The target is the phasin protein from Halomonas.

Target sequence: MTNAFAFDAKQFDTAQLESIFFAPARAFAALSVDFTEKLINTQLEATKAYADINLTQLRSLTEVKDAEGLKSYLEGQQQVVQDLTERLKGDAEKVVTLQQEFAQESQKLTESSIEQAKESAKETSETATKAVKEATPKAK

Starting minibinder sequence: SAKELEKYLKEFKRLLAEFVDLLEEFFRTLQKFLIDVFNLNVSINYPGLAKGPIKDQIKEIKRLFKKLVKLYKKIMKTAKKIMEVQNKM

A model of the two together, with the target as the first chain:
């Protein structure tokens, strides 16, 4: 009797805290790191693409040697603006998707963490009740 | 005595239920905080950080954690009393 209840109390002190608080807390941190890495990589890819576009335009400008070259350069700018606009839209869509996925994954983690805590507490309460009943007559 | 044992068992179960309720509130607050921080990072190229909800959420997380620690200590104290009463019987 006393040993069974003492075992349950130690589990709540060590193993239960790990499962219902520390493991979930680490899982939240890991999820945050994973999604922050995805966001940073998406933003770095976009920044590099914008920089490459700008460098290409600057190199083209260095090749302009006469009025005909300037005309060709200016005519190319319409397509560059269109390409940049489509890139910006695509990058924004990627970021919105990451926001939605993070919200969904963190919601799933929240619900599973709460469910684990509820089940752990129920089991602890039932075991404690059994241990006490076996130590005393039921009429008390 | 058996009467003391039933009293402490009731308190133990009550404290466990309170602990779970507080954990639910803690994880839901933590989730909101992490989502808001993530969305702030999305806006990293736009200066002028929002000060309101994240700061308040940090205060709430700290408050809830302190309550969890106090409640955990009461749970362990009650469990210890149950063991002491059982050993006398």
């Amino acid at each position: 009797m006393t040993n069974a209840f003492a075992f349950d109390a130690k589990q709540f002190d060590t193993a239960q805290l790990e499962s219902i608080f520390f493991a979930p807390a680490r899982a939240f941190a890991a999820l945050s790191v994973d999604f922050t890495e995805k966001l940073i990589n998406t933003q770095l890819e976009a920044t590099k693409a914008y920089a490459d576009i700008n460098l290409t335009q600057l190199r083209s400008l260095t090749e302009v040697k006469d009025a005909e070259g300037l005309k060709s350069y200016l005519e190319g700018q319409q397509q560059v603006v269109q390409d940049l606009t489509e890139r910006l839209k695509g990058d924004a869509e990627k970021v919105v998707t990451l926001q939605q996925e993070f919200a969904q994954e963190s919601q799933k983690l929240t619900e599973s963490s709460i469910e684990q805590a509820k089940e752990s507490a129920k089991e602890t309460s039932e075991t404690a009740t059994k241990a006490v009943k076996e130590a005393t007559p039921k009429a008390k | 005595s058996a009467k003391e044992l039933e009293k402490y068992l009731k308190e133990f179960k009550r404290l466990l239920a309170e602990f779970v309720d507080l954990l639910e509130e803690f994880f839901r607050t933590l989730q909101k905080f992490l989502i808001d921080v993530f969305n702030l990072n999305v806006s990293i190229n736009y200066p002028g950080l929002a000060k309101g909800p994240i700061k308040d959420q940090i205060k709430e997380i700290k408050r809830l954690f302190k309550k969890l620690v106090k409640l955990y200590k009461k749970i362990m104290k009650t469990a210890k009393k149950i063991m002491e009463v059982q050993n006398k019987m």

All structures and outcomes described here are computed predictions, and none comes from an experiment.

## Mutant 1

The predicted affinity of the R28A/L34H/I75Y binder falls below that of the starting design, which remains the baseline. A28 gives up the arginine's salt bridge to target E111 and its contact with target I114. H34 keeps target F28 but trades target F102 for a hydrogen bond to target S32, while Y75 still meets target F12. The lost ion pair and a polar ring in an aromatic site are both plausible costs.

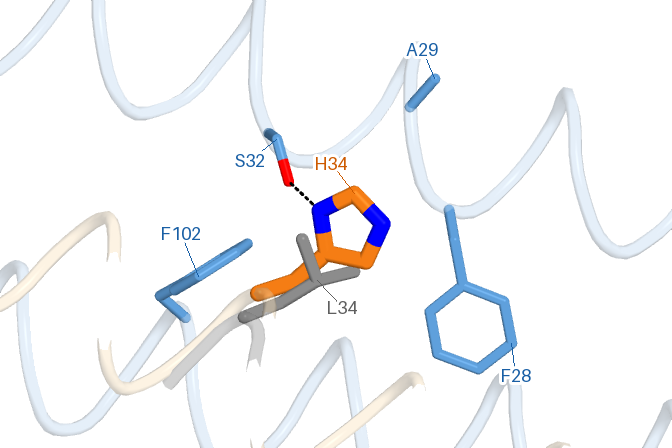
L34H near target F28, S32 and F102, with the old side chain in gray, the new one in orange and target residues in blue. Only one of the repeated predictions is pictured each time, with dashes for its possible hydrogen bonds; only those that persist from model to model count as bonds in the text.

## Mutant 2

F26H/L34F/I35L is evaluated for its effect on binding, and the prediction is unfavorable. H26 still touches target F21, and L35 keeps target F102 and A103. F34 lies against target F28, A29 and S32 but, like H34, leaves target F102. That loss may matter, as may the less hydrophobic partner for target F21.

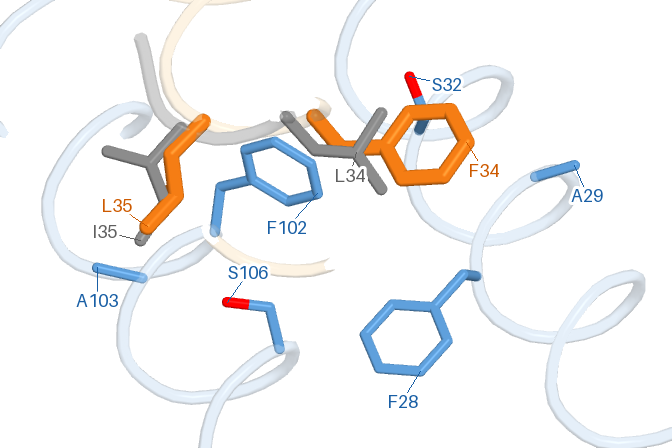
L34F/I35L with target F28, A29, S32, F102 and A103.

## Mutant 3

After L16I/F26L/Y72D, the modelled affinity is lower. I16 exchanges target T124 for A121, and L26 stays on target F21. D72 retains target F12 but loses the tyrosine's contact with target L17 and its hydrogen bonds to the side chain and backbone of target D13. Placing a carboxylate near that acidic residue is a likely penalty, although it is not tested alone.

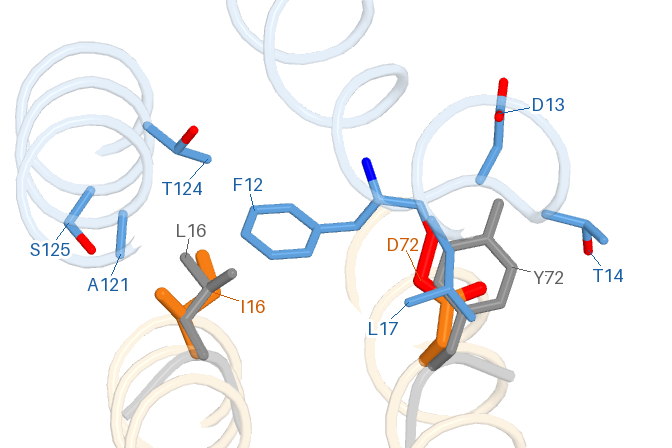
L16I/Y72D with target F12, D13, L17, A121 and T124.

## Mutant 4

The A2F/F38L/M76W mutations are predicted to leave affinity about unchanged, and are not retained. L38 holds target F35, L39 and F102 but no longer reaches target L98 and Q99. The larger F2 rests on target T136 and A139, and W76 adds target A9. Either leucine suffices at binder position 38, or the added contacts offset its smaller surface.

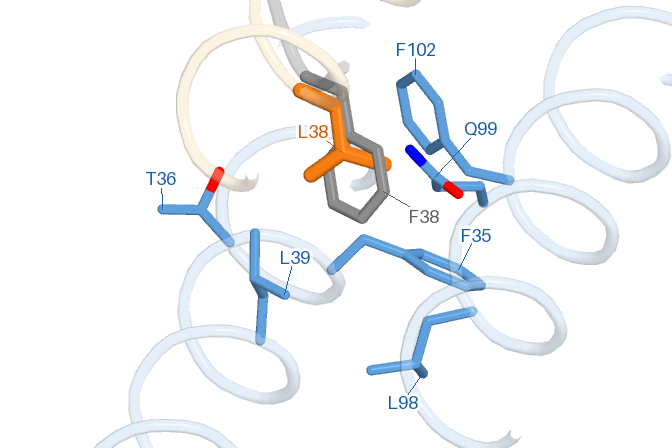
F38L with target F35, L39, L98, Q99 and F102.

## Mutant 5

L16M/V42I/M76I yields a binder expected to grip the target about as firmly as the baseline, which stays in place. M16 adds target A121, I42 keeps target L39, V95 and Q99, and I76 adds target F12. These sites appear to accept conservative hydrophobic exchanges without a net benefit.

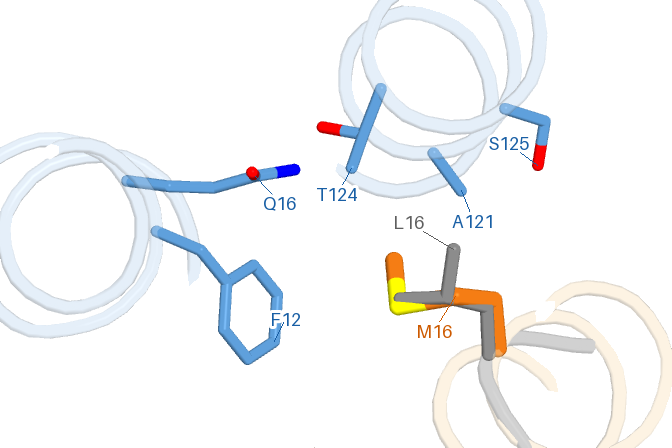
L16M with target F12, A121 and T124.

## Mutant 6

With L9K/L16F/N41E, the binder far outperforms the baseline in predicted binding and replaces it. K9 loses the leucine's hold on target A128, T129 and V132. F16 adds target A121 to target F12 and T124, and E41 settles against target L39, which the asparagine only grazed.

The pose also shifts: binder E24 forms a salt bridge with target K118 and binder Y46 reaches target Q43, while binder K13 releases target S125 and T129. The gain may reflect this repositioning, but it cannot be assigned to any one mutation.

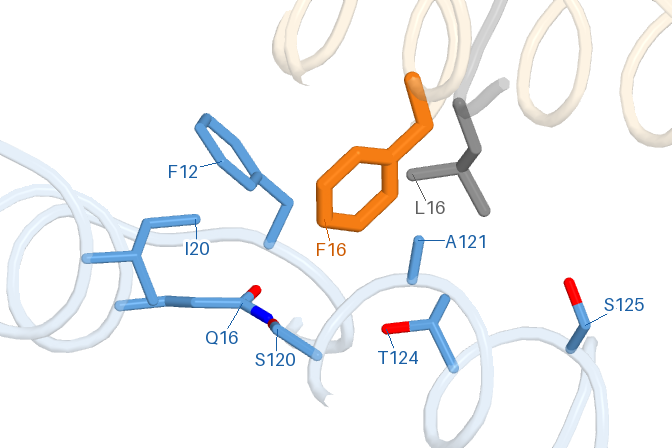
L16F with target F12, I20, A121 and T124.

## Mutant 7

The F16L/N45L/Y46F mutant's computed affinity increases, and it becomes the baseline, carrying K9 and E41 forward. The restored L16 contacts target F12, T124 and S125, so the phenylalanine appears dispensable. Whereas N45 touched only target Q43, L45 also covers target L39 and I40. F46 keeps target Q43 and V95 and adds target L39 and T42. Fuller burial of this largely aliphatic patch by nonpolar side chains is a reasonable explanation.

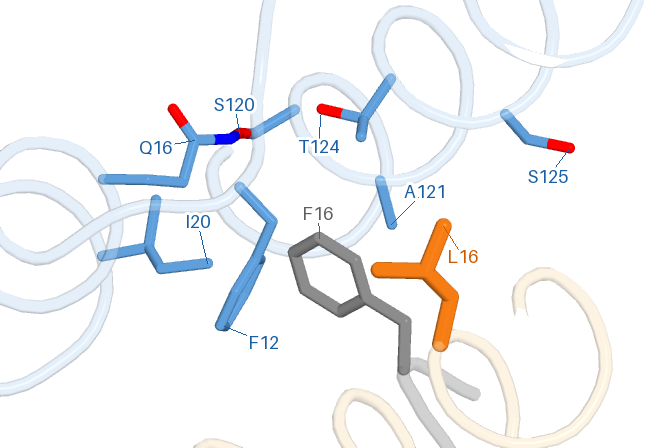
F16L with target F12, A121, T124 and S125.

## Mutant 8

For K13Y/E24A/I82V, the predicted effect on binding is neutral, and the baseline stands. Y13 reproduces the lysine's contact with target S125 and its hydrogen bond to target T129. A24 still meets target I114, and V82 still meets target F12. With these partners preserved, the charges at binder positions 13 and 24 seem inessential.

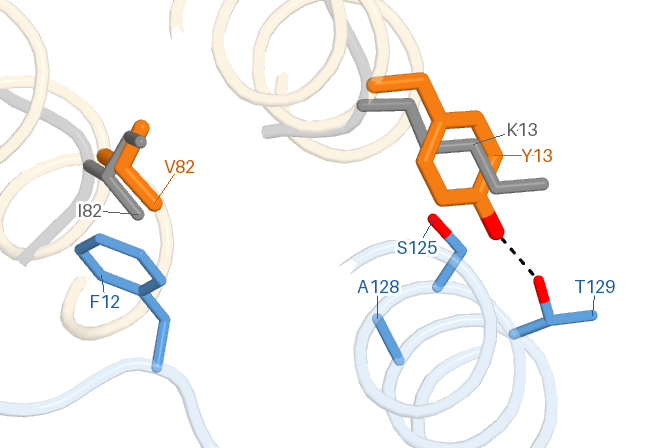
K13Y/I82V with target F12, S125 and T129.

## Mutant 9

After F26E/F38A/E41V, the predicted affinity is far lower. The pose shifts, and A38 has no stable partner, whereas the phenylalanine sat among target F35, L39, L98, Q99 and F102. E26 leaves target F21 and hydrogen-bonds to target Q43. V41 loses the glutamate's hydrogen bond to target T36 and only brushes target A29. Removing both aromatic rings probably takes away hydrophobic anchors that hold the binder's first helix in register.

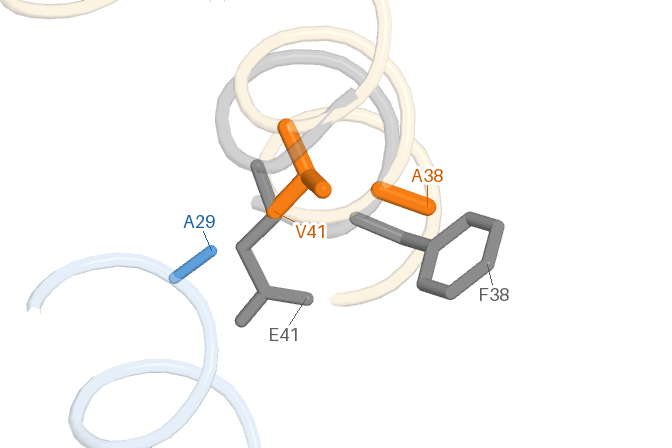
F38A/E41V near target A29, with the old binder superimposed on the new pose.

## Mutant 10

The F19L/F27Y/E41L mutations essentially spare the modelled affinity and are not adopted. L19 keeps target F12 but loses target L17 and I20, and L41 gives up the hydrogen bond to target T36. Y27 remains against target P24, F28 and S113, adds target I114, and hydrogen-bonds to the backbone of target I20 and F21. Its hydroxyl may compensate for the losses, or these may simply cost little.

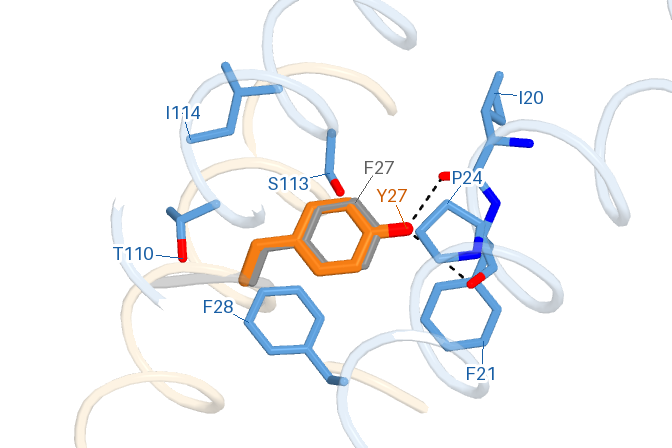
F27Y with target I20, F21, P24, F28 and S113.

## Mutant 11

K9L/L45N/L71V yields a binder predicted to hold the target far less firmly than the baseline. L9 adds target A128 to target T129 and V132. N45 hydrogen-bonds to target Q43 but loses target L39 and I40, which suggests that a polar bond is a poor substitute for hydrophobic cover here. Binder position 71 has no persistent target contact with either side chain, although valine, a poorer helix former, could act through the binder's own fold.

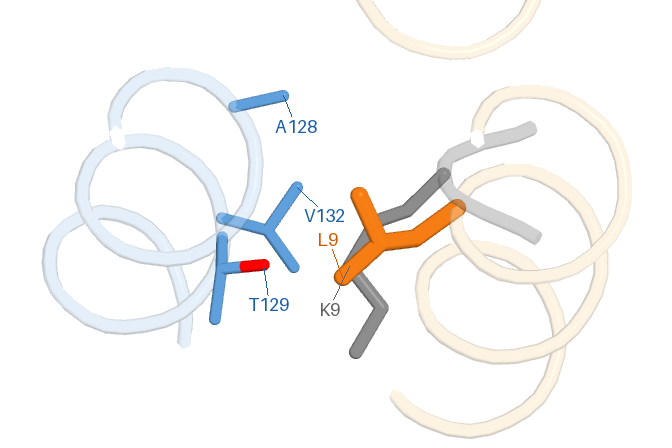
K9L with target A128, T129 and V132.

## Mutant 12

With L16F/F26Y/L45Q, the binder is predicted to underperform the baseline. F16 exchanges target S125 for A121, and Y26 stays on target F21. Like N45, Q45 hydrogen-bonds to target Q43 and loses target L39 and I40. Because F16 also occurs in the much improved mutant 6, the amide at binder position 45 is a likelier cause, though Y26 may contribute.

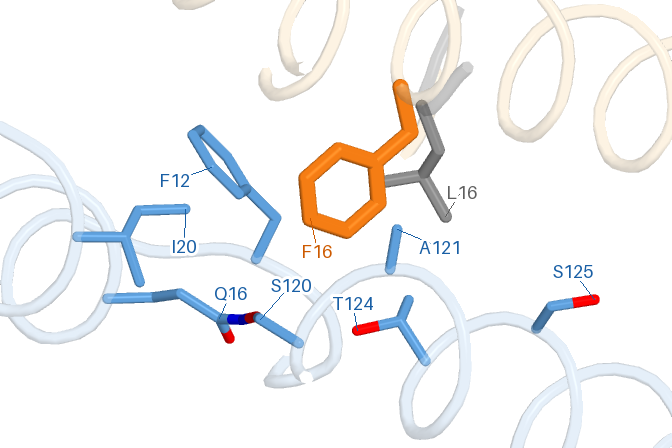
L16F with target F12, A121, T124 and S125.

## Mutant 13

The R28L/E41H/I82H mutant's expected affinity decreases. L28 keeps target I114 and adds target T110, while H41 loses the hydrogen bond to target T36. H82 leaves target F12 and only skims target T124. Mutant 10 loses the same hydrogen bond without a net penalty, so the lost nonpolar contact at binder position 82 or the removal of binder R28 may matter more.

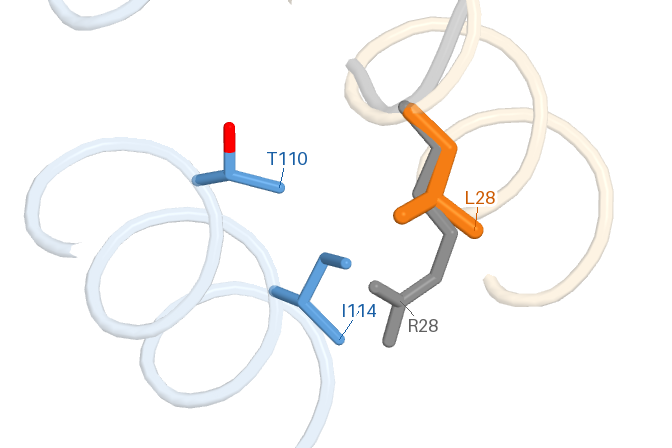
R28L with target T110 and I114.

## Mutant 14

L34I/E41L/M83F is computed to be neutral for binding, leaving the baseline unchanged. I34 loses target S32 but, unlike H34 and F34, still bridges target F28 and F102, which may be why it is tolerated. L41 again makes only glancing contact, and F83 keeps target F12 and D13 while losing target T14.

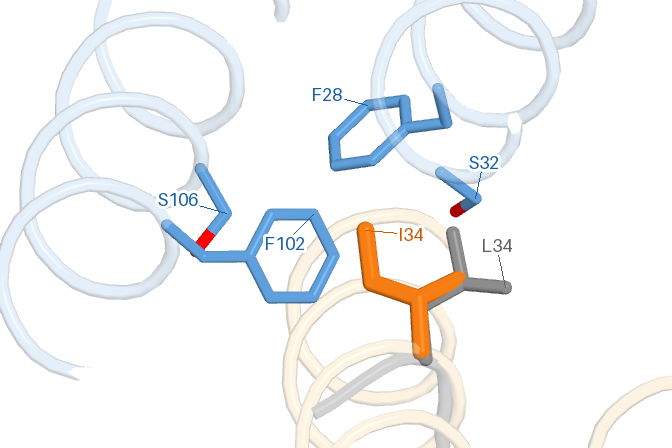
L34I with target F28, S32 and F102.

## Mutant 15

After E6K/K9L/E41L, the predicted affinity is about the same, and the baseline is kept. K6, like the glutamate it replaces, hardly reaches the target. L9 contacts target A128, T129 and V132, and L41 lacks the hydrogen bond to target T36. The tolerance of K9L here points to L45N, possibly with L71V, as the source of the large drop in mutant 11. It also leaves the gain in mutant 6 poorly explained by the contacts of binder K9 and E41.

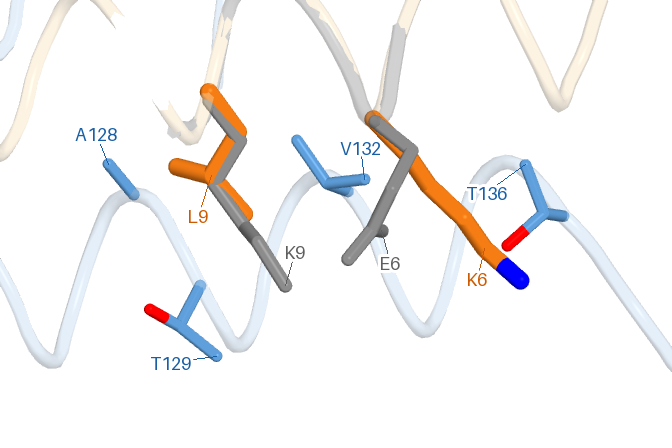
E6K/K9L with target A128, T129, V132 and T136.

## Mutant 16

The F19L/E41L/M83F mutations roughly preserve the computed affinity and are not carried forward. L19 again loses target L17 and I20, and L41 only grazes target T36 and L39. F83 matches the methionine's contacts with target F12, D13 and T14. Since F19L/E41L is tolerated here without Y27, the tyrosine's hydrogen bonds are probably not needed to explain mutant 10.

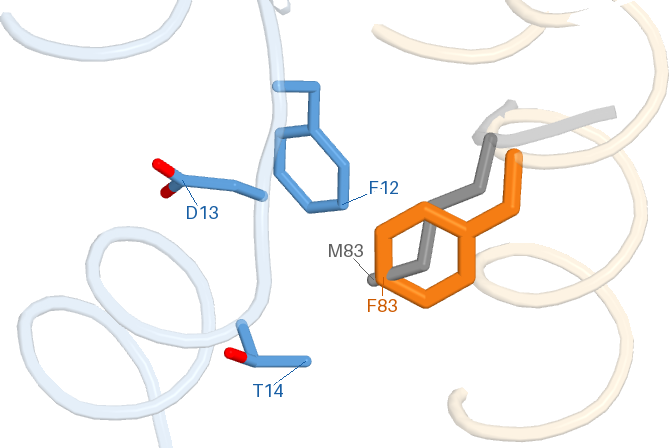
M83F with target F12, D13 and T14.

## Final design

The best design is mutant 7, which differs from the start by L9K/N41E/N45L/Y46F. It is predicted to bind far better than the starting design, and its interface is modelled with confidence.

Final sequence: SAKELEKYKKEFKRLLAEFVDLLEEFFRTLQKFLIDVFNLEVSILFPGLAKGPIKDQIKEIKRLFKKLVKLYKKIMKTAKKIMEVQNKM

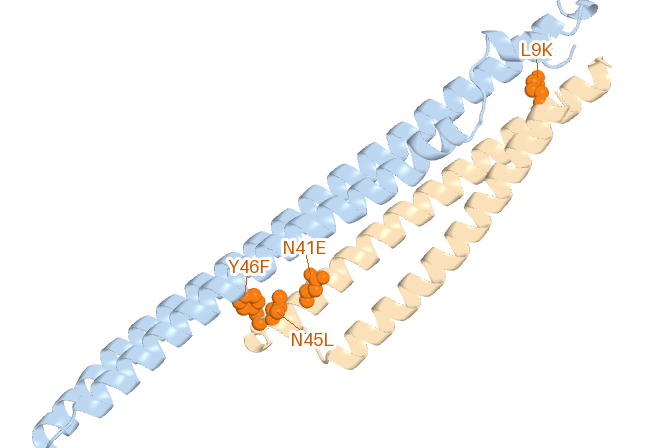
The whole final complex, with the target in pale blue, the binder in pale orange and side chains that differ from the start as orange spheres.

## What the target favors

The predictions favor a long hydrophobic face on the binder's first helix, extending into the following loop. Because every mutant combines several mutations, preferences at single positions are inferences. The best supported is leucine at binder position 45, covering target L39 and I40, with binder F46 beside it. Binder position 38 suits a large nonpolar residue, phenylalanine or leucine, among target F35, L39 and F102. Binder position 34 suits leucine or isoleucine bridging target F28 and F102. Binder F26, against target F21, and binder R28, against target I114, are worth keeping, since every mutant that replaces either fares worse.

Binder position 27 accepts phenylalanine or tyrosine near target P24 and F28. On the second helix, binder position 82 suits isoleucine or valine against target F12, and binder Y72 lies against target F21 and F22 in the final model. Binder Q31 hydrogen-bonds to target S106, Q107 and T110, and binder N39 to target Q99, although neither is varied. Binder positions 9, 13, 19, 24, 41 and 83 allow some substitution.

The predictions disfavor amides at binder position 45, histidine or phenylalanine at 34, aspartate at 72, histidine at 82, and especially the joint loss of the rings at 26 and 38. Designs that trade hydrophobic cover at binder position 26, 34 or 45 for a new hydrogen bond are consistently predicted to bind more weakly.